Reading the mutations in a nanobody against a bacterial HNH nuclease domain protein

Target sequence: MAFSEETIQQVWEKATPVAGNDPAVWRQDQCKAWIGRRFYGNRNSEYGWEIDHIVPVSKGGTDNLSNLRPLQWDNNASRQNDRLVCKITASGTHNTEK

Starting nanobody: QVQLQESGGGLVQAGGSLRLSCAASGSTSGIDAMGWYRQAPGKQRELVAAIDIDGYKLYANSVKGRFTISRDNAANTVYLQMNSLKPEDTAVYYCNVLLYSDRPSGPTYWGQGTQVTVSS

The predicted pose of the binder on its target:
Amino acid sequence: MAFSEETIQQVWEKATPVAGNDPAVWRQDQCKAWIGRRFYGNRNSEYGWEIDHIVPVSKGGTDNLSNLRPLQWDNNASRQNDRLVCKITASGTHNTEK
Amino acid sequence: QVQLQESGGGLVQAGGSLRLSCAASGSTSGIDAMGWYRQAPGKQRELVAAIDIDGYKLYANSVKGRFTISRDNAANTVYLQMNSLKPEDTAVYYCNVLLYSDRPSGPTYWGQGTQVTVSS
């Protein structure tokens, strides 16, 4: 069990809305990659996203909302030295590697 | 093609309540999100509340705790219960419908708008 639906929704709401897009359905992560609300946990979609601990659990990070951020799944997988390295960003309606 | 029929606007005293309804008809099998936006004179249109097909809800911070969005998927109708209304809620309220798309920027439809006026 990772996160409650309430937590998933609260983390979704931290993602960046984009003009011309319904913010309940489409937003961008902090790397400006597209994410779709329905694709939470779906690594088979380019718009799949996950909840990232800003401070990792292994280093004492908690599940407090302030320590959680939404990331497109490939951006989530590309951390280096506990730092976010933005691999994926939006191009038009798609995501692309930087 | 989706047609939207809004109802429930009007004039109300501060502290009062209104319930907006928006029924979608036509090619409705692909509706994903439904919601309400509002625009006051001299301001940009802003999101008030949205609800997607799975029931996930989003509210503007200014209306949290006072407004409740709900939908009846069988009737393709979205509702906005507006309680504890304030003069700053005065605006034209627009129904908005997003059709499902596997990509951002999918097709949307707008209602003609319904006036809500809250007197002090």

The site spans the target's helical Glu5, Gln9 and Glu13, the stretch from Gly20 to Arg27, and Trp34, Arg37, Arg38, Tyr47, Thr93 and His94. The nanobody meets it through all three CDR loops, plus a salt bridge from framework Lys64 to target Glu13. Numbering is sequential along each chain, not an antibody scheme. All structures and binding changes here are computed, not measured in a lab.

Each candidate mutates the working design, the best nanobody so far, and is compared with it.

The first candidate is Asp32→Glu in CDR1 with Leu98→Ala in CDR3. Put simply, the pair is predicted to make the binder stick more tightly. The longer Glu32 keeps the salt bridge to target Arg38 and now rests against that residue and Val25. Ala98 gives up target Val25 but still meets Asp22, and binder Tyr100 gains a hydrogen bond to Arg38. Either mutation could be responsible, and both carry forward.

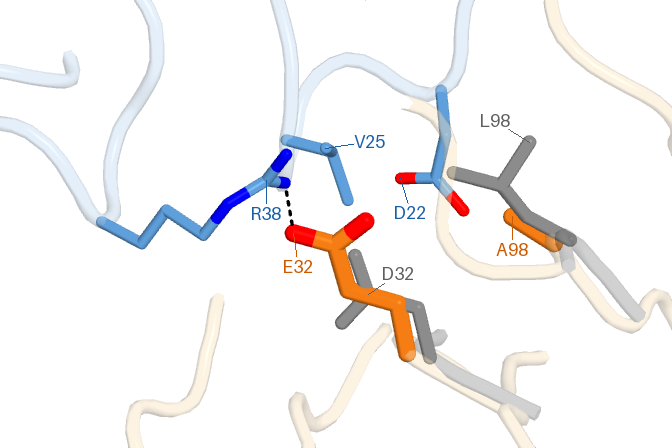
Asp32→Glu and Leu98→Ala near target Asp22, Val25 and Arg38, with old side chains gray, new ones orange and target residues blue. Here and below, any dashes link polar atoms that lie close in one sampled model; only those that persist from model to model count as bonds in the text.

Judged against the working design, Asn96→Trp in CDR3 confers much weaker predicted binding. Asn96 only grazes target Asp22, whereas tryptophan presses against Gly20, Asn21 and Asp22. The binder shifts, losing contacts with target Val25, Gln9 and Glu13, so the large ring probably doesn't fit the original arrangement.

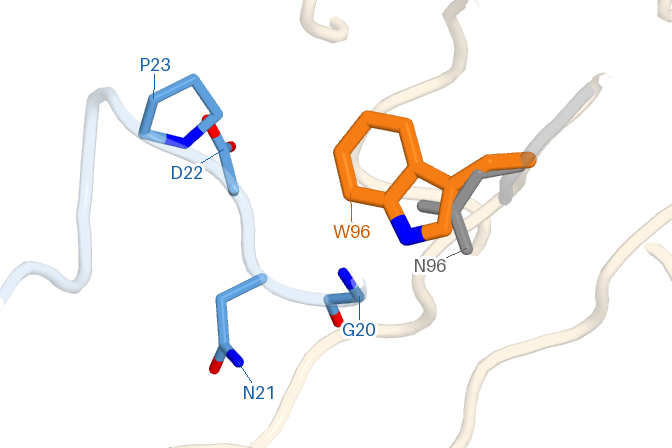
Asn96→Trp by target Gly20 through Pro23, with the old binder laid onto the new pose.

In this model, Pro104→Gln in CDR3 appears to leave the binder far worse at binding. Proline nestles among target Trp26, Trp34, Tyr47 and Thr93, and without it no reliable placement emerges. My inference is that its compact ring suits those aromatics while also stiffening the loop.

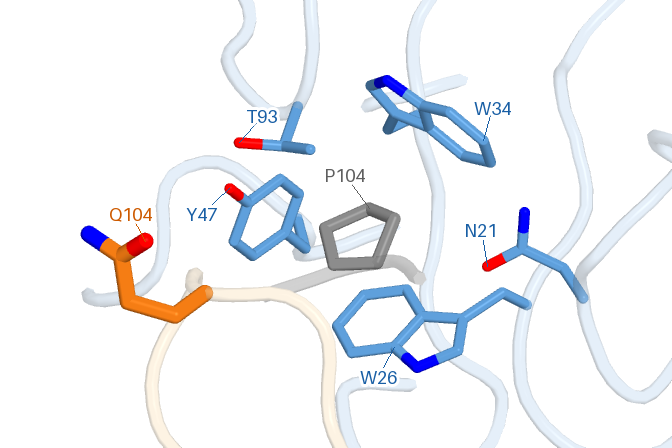
Pro104→Gln laid onto the earlier pose, among target Asn21, Trp26, Trp34, Tyr47 and Thr93.

The variant with Glu32→Asp and CDR3's Asp102→Val is predicted to bind less strongly. Asp32 retains the salt bridge but no longer lies against target Val25 and Arg38, while position 102 stays marginal. Binder Ala98 also loses target Asp22, and Tyr100 its hydrogen bond to Arg38. This fits glutamate's reach being useful, without isolating it.

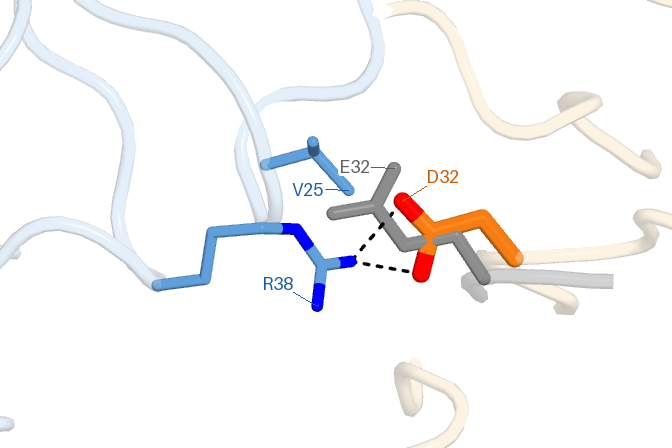
Glu32→Asp beside target Val25 and Arg38.

With Ala50→Pro in CDR2 and Tyr100→Ser in CDR3, the predicted hold loosens sharply, leaving no trustworthy pose. Ala50 only skims target Asp22 and Ala24, but proline could distort the backbone there. Serine removes the ring lying against target Arg38. Either could be the cause.

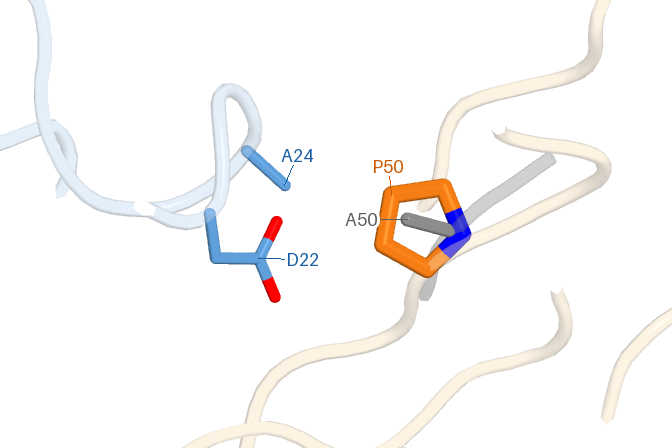
Ala50→Pro near target Asp22 and Ala24.

Here's my read on Tyr56→Val and Leu58→Thr in CDR2 with Arg103→Tyr in CDR3: probably a large loss in predicted affinity. Valine lacks tyrosine's hydrogen bond to target Glu5 and hardly reaches Arg37. Threonine hydrogen-bonds to target Gln9 but leaves Pro23 and Ala24. Tyr103 swaps arginine's hydrogen bond with target His94 for contact with Tyr47. The new contacts apparently don't cover the losses.

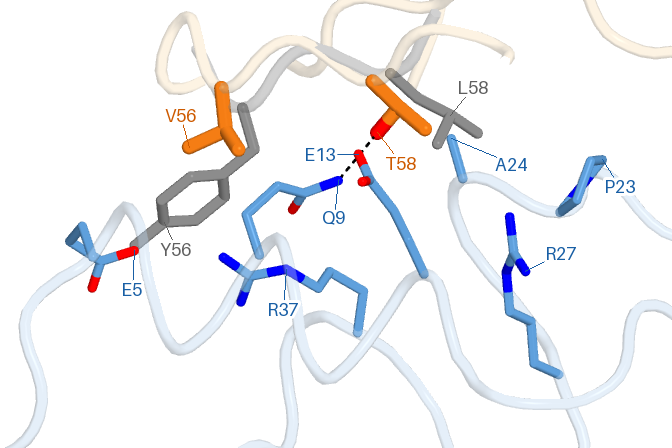
Leu58→Thr and Tyr56→Val facing target Glu5, Gln9, Glu13, Pro23, Ala24 and Arg37.

Next come Glu32→Gln, Tyr100→Phe and Pro104→Lys, which make the binder stick far less tightly in the model. No dependable pose remains. The first two remove a charge and a hydroxyl that engage target Arg38, but losing the proline could be enough on its own.

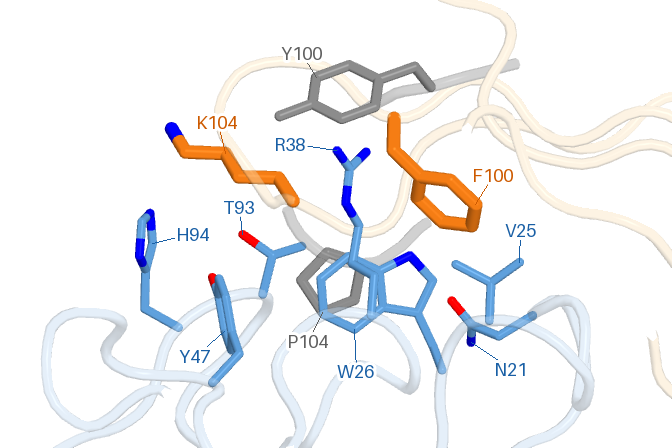
Pro104→Lys and Tyr100→Phe, with target residues including Trp26, Arg38 and Tyr47.

Against the working design, Tyr56→Phe, Arg103→Gln and Pro104→Arg confer greatly diminished predicted binding. The binder again lacks a credible placement. Phenylalanine cannot hydrogen-bond to target Glu5, and glutamine shortens the side chain reaching His94, but the missing proline prevents judging either.

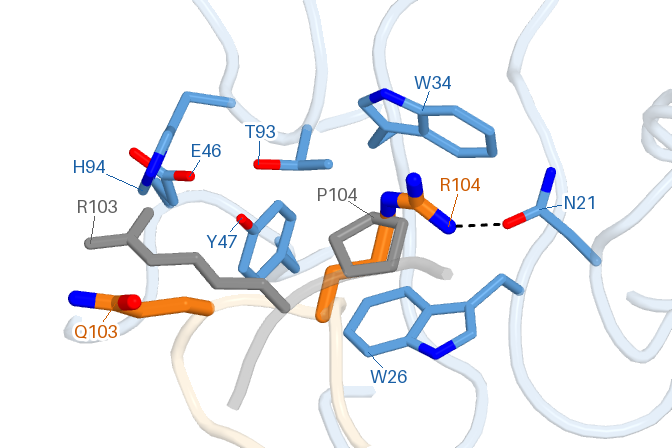
Pro104→Arg and Arg103→Gln, with target residues including Trp26, Trp34, Tyr47 and His94.

In this model, Tyr56→His appears to leave the binder better at binding. Histidine keeps the hydrogen bond to target Glu5, still lies against Arg37, and adds a hydrogen bond to that arginine. Its ring can both donate and accept, which plausibly suits a spot between an acid and a base. His56 joins the working design.

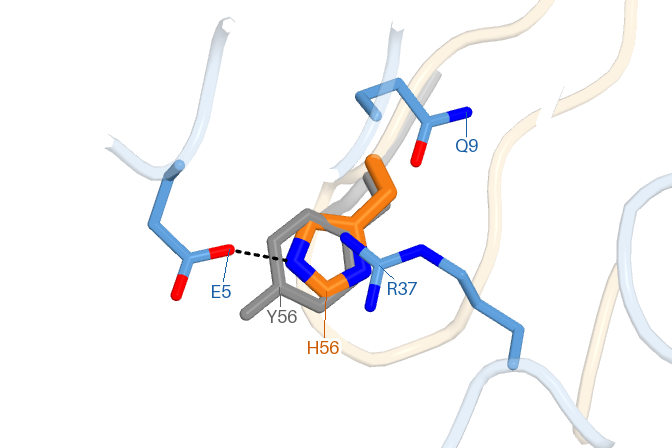
Tyr56→His beside target Glu5, Gln9 and Arg37.

The Leu58→Phe, Tyr100→Lys and Asp102→Asn variant is computed to bind much less strongly. Phenylalanine keeps target Glu13 but loses Pro23 and Ala24, and lysine puts a positive charge near target Arg38, where repulsion is likely. Asn102 gains a hydrogen bond to Arg38, while binder His56 loses its bond to Arg37.

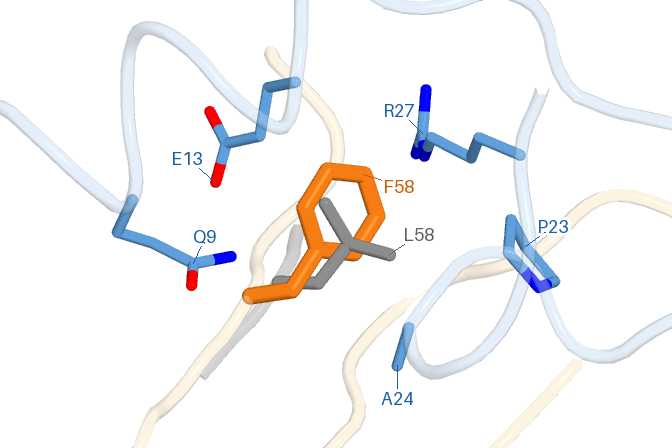
Leu58→Phe near target Gln9, Glu13, Pro23, Ala24 and Arg27.

With Asn96→His, Tyr100→His and Ser105→Asn, all in CDR3, the predicted hold tightens. His96 hydrogen-bonds to target Asp22, apparently fitting where the bulkier tryptophan did not. His100 keeps a ring against target Arg38. Asn105 preserves serine's hydrogen bonds to target Asn21 and also reaches Thr93. Binder Glu32 loses some contact with Arg38 but keeps the salt bridge. All three carry forward and share the credit.

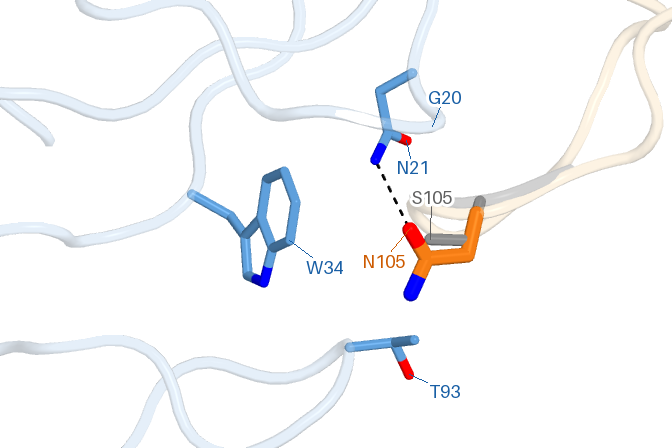
Ser105→Asn near target Gly20, Asn21, Trp34 and Thr93.

My read on Lys57→Asn in CDR2: probably no real difference in predicted affinity. This position hydrogen-bonds to target Gln9 through the backbone both before and after, which likely explains the tolerance. Lys57 stays.

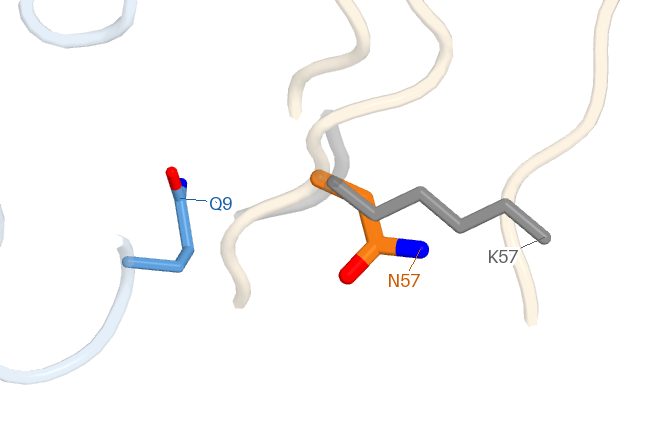
Lys57→Asn beside target Gln9.

Taken together, His56→Tyr, Ala98→Leu and Pro104→Phe are expected to make the binder stick far less tightly, and no convincing pose is found. The two reversions undo changes at target Arg37 and Asp22. Phenylalanine's hydrophobic ring may be no substitute for proline's shape, though it isn't tested alone.

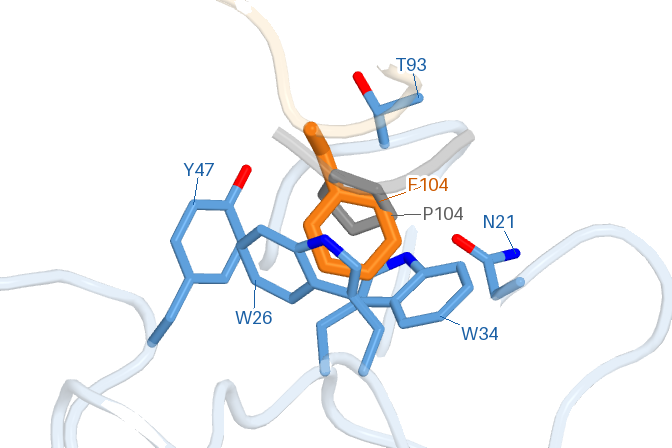
Pro104→Phe laid onto the earlier pose, among target Asn21, Trp26, Trp34, Tyr47 and Thr93.

Judged against the working design, Lys57→Ser, Pro104→Asp and Asn105→Asp confer much poorer predicted binding. With the placement uncertain, I can't read new contacts. Charge is probably unwelcome against the target's aromatic patch, and the adjacent aspartate alters the side chain facing Asn21 and Thr93.

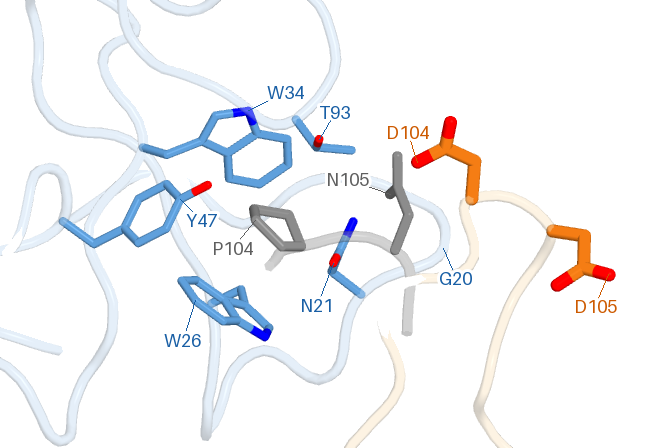
Pro104→Asp and Asn105→Asp laid onto the earlier pose, near target Asn21, Trp26, Trp34, Tyr47 and Thr93.

In this model, Leu58→Met appears to leave the binder no better or worse at binding. Methionine keeps target Glu13 and Ala24 but loses Pro23, and binder Lys57's backbone bond to Gln9 disappears. A flexible hydrophobic side chain of similar size seems adequate. Leu58 stays.

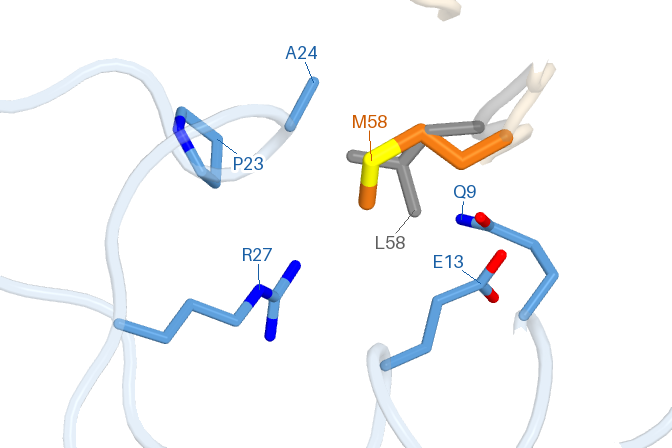
Leu58→Met near target Gln9, Glu13, Pro23, Ala24 and Arg27.

The variant carrying Glu32→Trp and CDR3's Ser101→Asp is predicted to bind far less strongly. Tryptophan covers target Val25 and Arg38 but cannot form the salt bridge. Asp101 loses serine's backbone hydrogen bond to Arg38, despite offering an opposite charge. Binder His96 also loses its bond to target Asp22, and Arg103 some contact with His94.

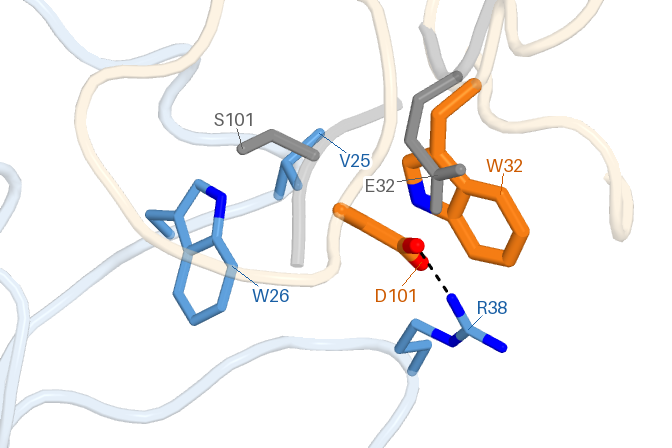
Glu32→Trp and Ser101→Asp near target Val25, Trp26 and Arg38.

With Asp102→Glu, the predicted hold is essentially unchanged. Both acids only brush target Trp26, Arg38 and Tyr47, so the extra length seems to buy nothing. Asp102 stays.

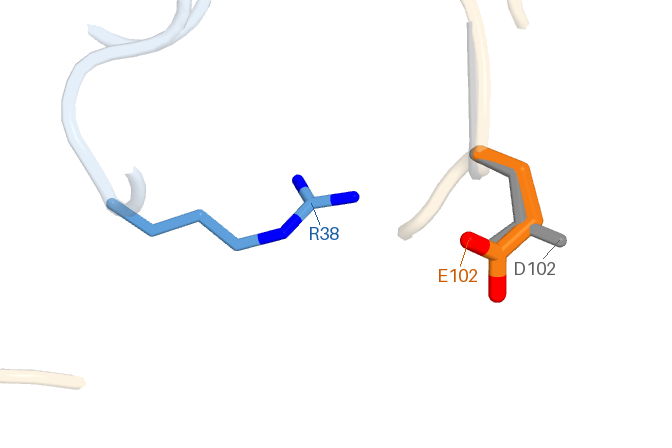
Asp102→Glu near target Arg38.

Here's my read on Glu32→Asp with Leu58→Ala: probably a large drop in predicted affinity. Asp32 loses the salt bridge and scarcely reaches target Val25 or Arg38, while alanine gives up leucine's snug contact with Glu13, Pro23 and Ala24. Binder Asp102 now pairs with Arg38, and binder Ala33 and Leu47 meet Asp22 and Pro23, apparently without making up for the two shortened side chains.

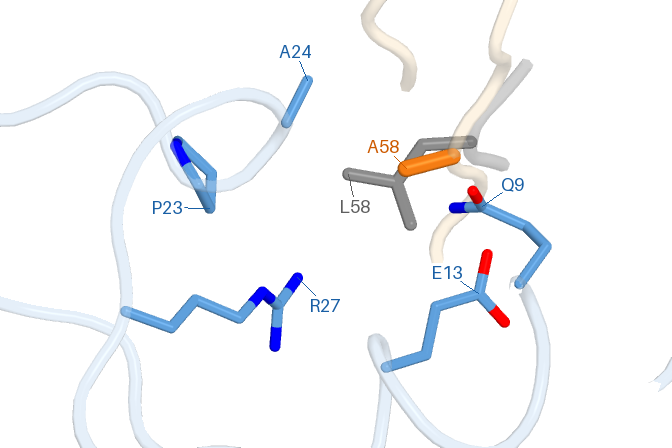
Leu58→Ala near target Gln9, Glu13, Pro23, Ala24 and Arg27.

The best design overall combines Asp32→Glu, Tyr56→His, Asn96→His, Leu98→Ala, Tyr100→His and Ser105→Asn. It is predicted to bind far better than the start, with a confidently modelled interface.

Final nanobody: QVQLQESGGGLVQAGGSLRLSCAASGSTSGIEAMGWYRQAPGKQRELVAAIDIDGHKLYANSVKGRFTISRDNAANTVYLQMNSLKPEDTAVYYCHVALHSDRPNGPTYWGQGTQVTVSS

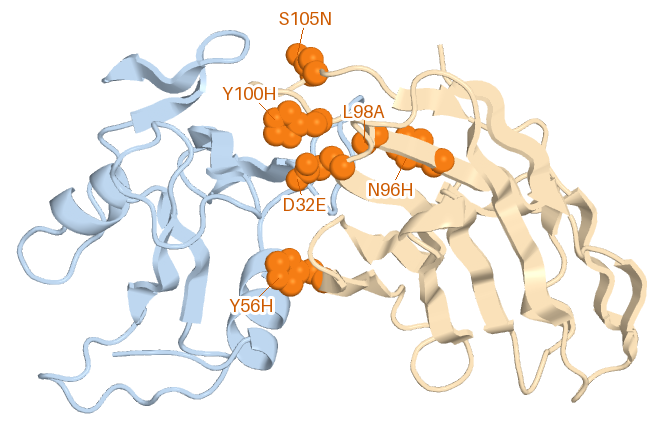
The final complex, with the target pale blue, the binder pale orange and side chains that differ from the start as orange spheres.

So what does this target want? The predictions favor binder Pro104 against the target's Trp26, Trp34 and Tyr47: every candidate replacing it fares far worse, though only glutamine is tested alone. They also favor His56 between target Glu5 and Arg37, and a medium-sized hydrophobic residue, leucine or methionine, at binder position 58.

Around target Arg38, they favor the binder's long acidic Glu32, a ring such as His100, and Ser101's backbone hydrogen bond. His96 and small Ala98 face target Asp22, and polar Asn105 meets Asn21 and Thr93. Those preferences come from combined mutations, so they are less certain individually. The best design also retains Arg103 at target His94 and Lys64 at Glu13.

Binder positions 57 and 102 tolerate asparagine and glutamate respectively. The predictions argue against replacing Pro104 or putting tryptophan at 96 and, more tentatively, against shrinking 58, dropping the acid at 32 or placing a positive charge beside target Arg38.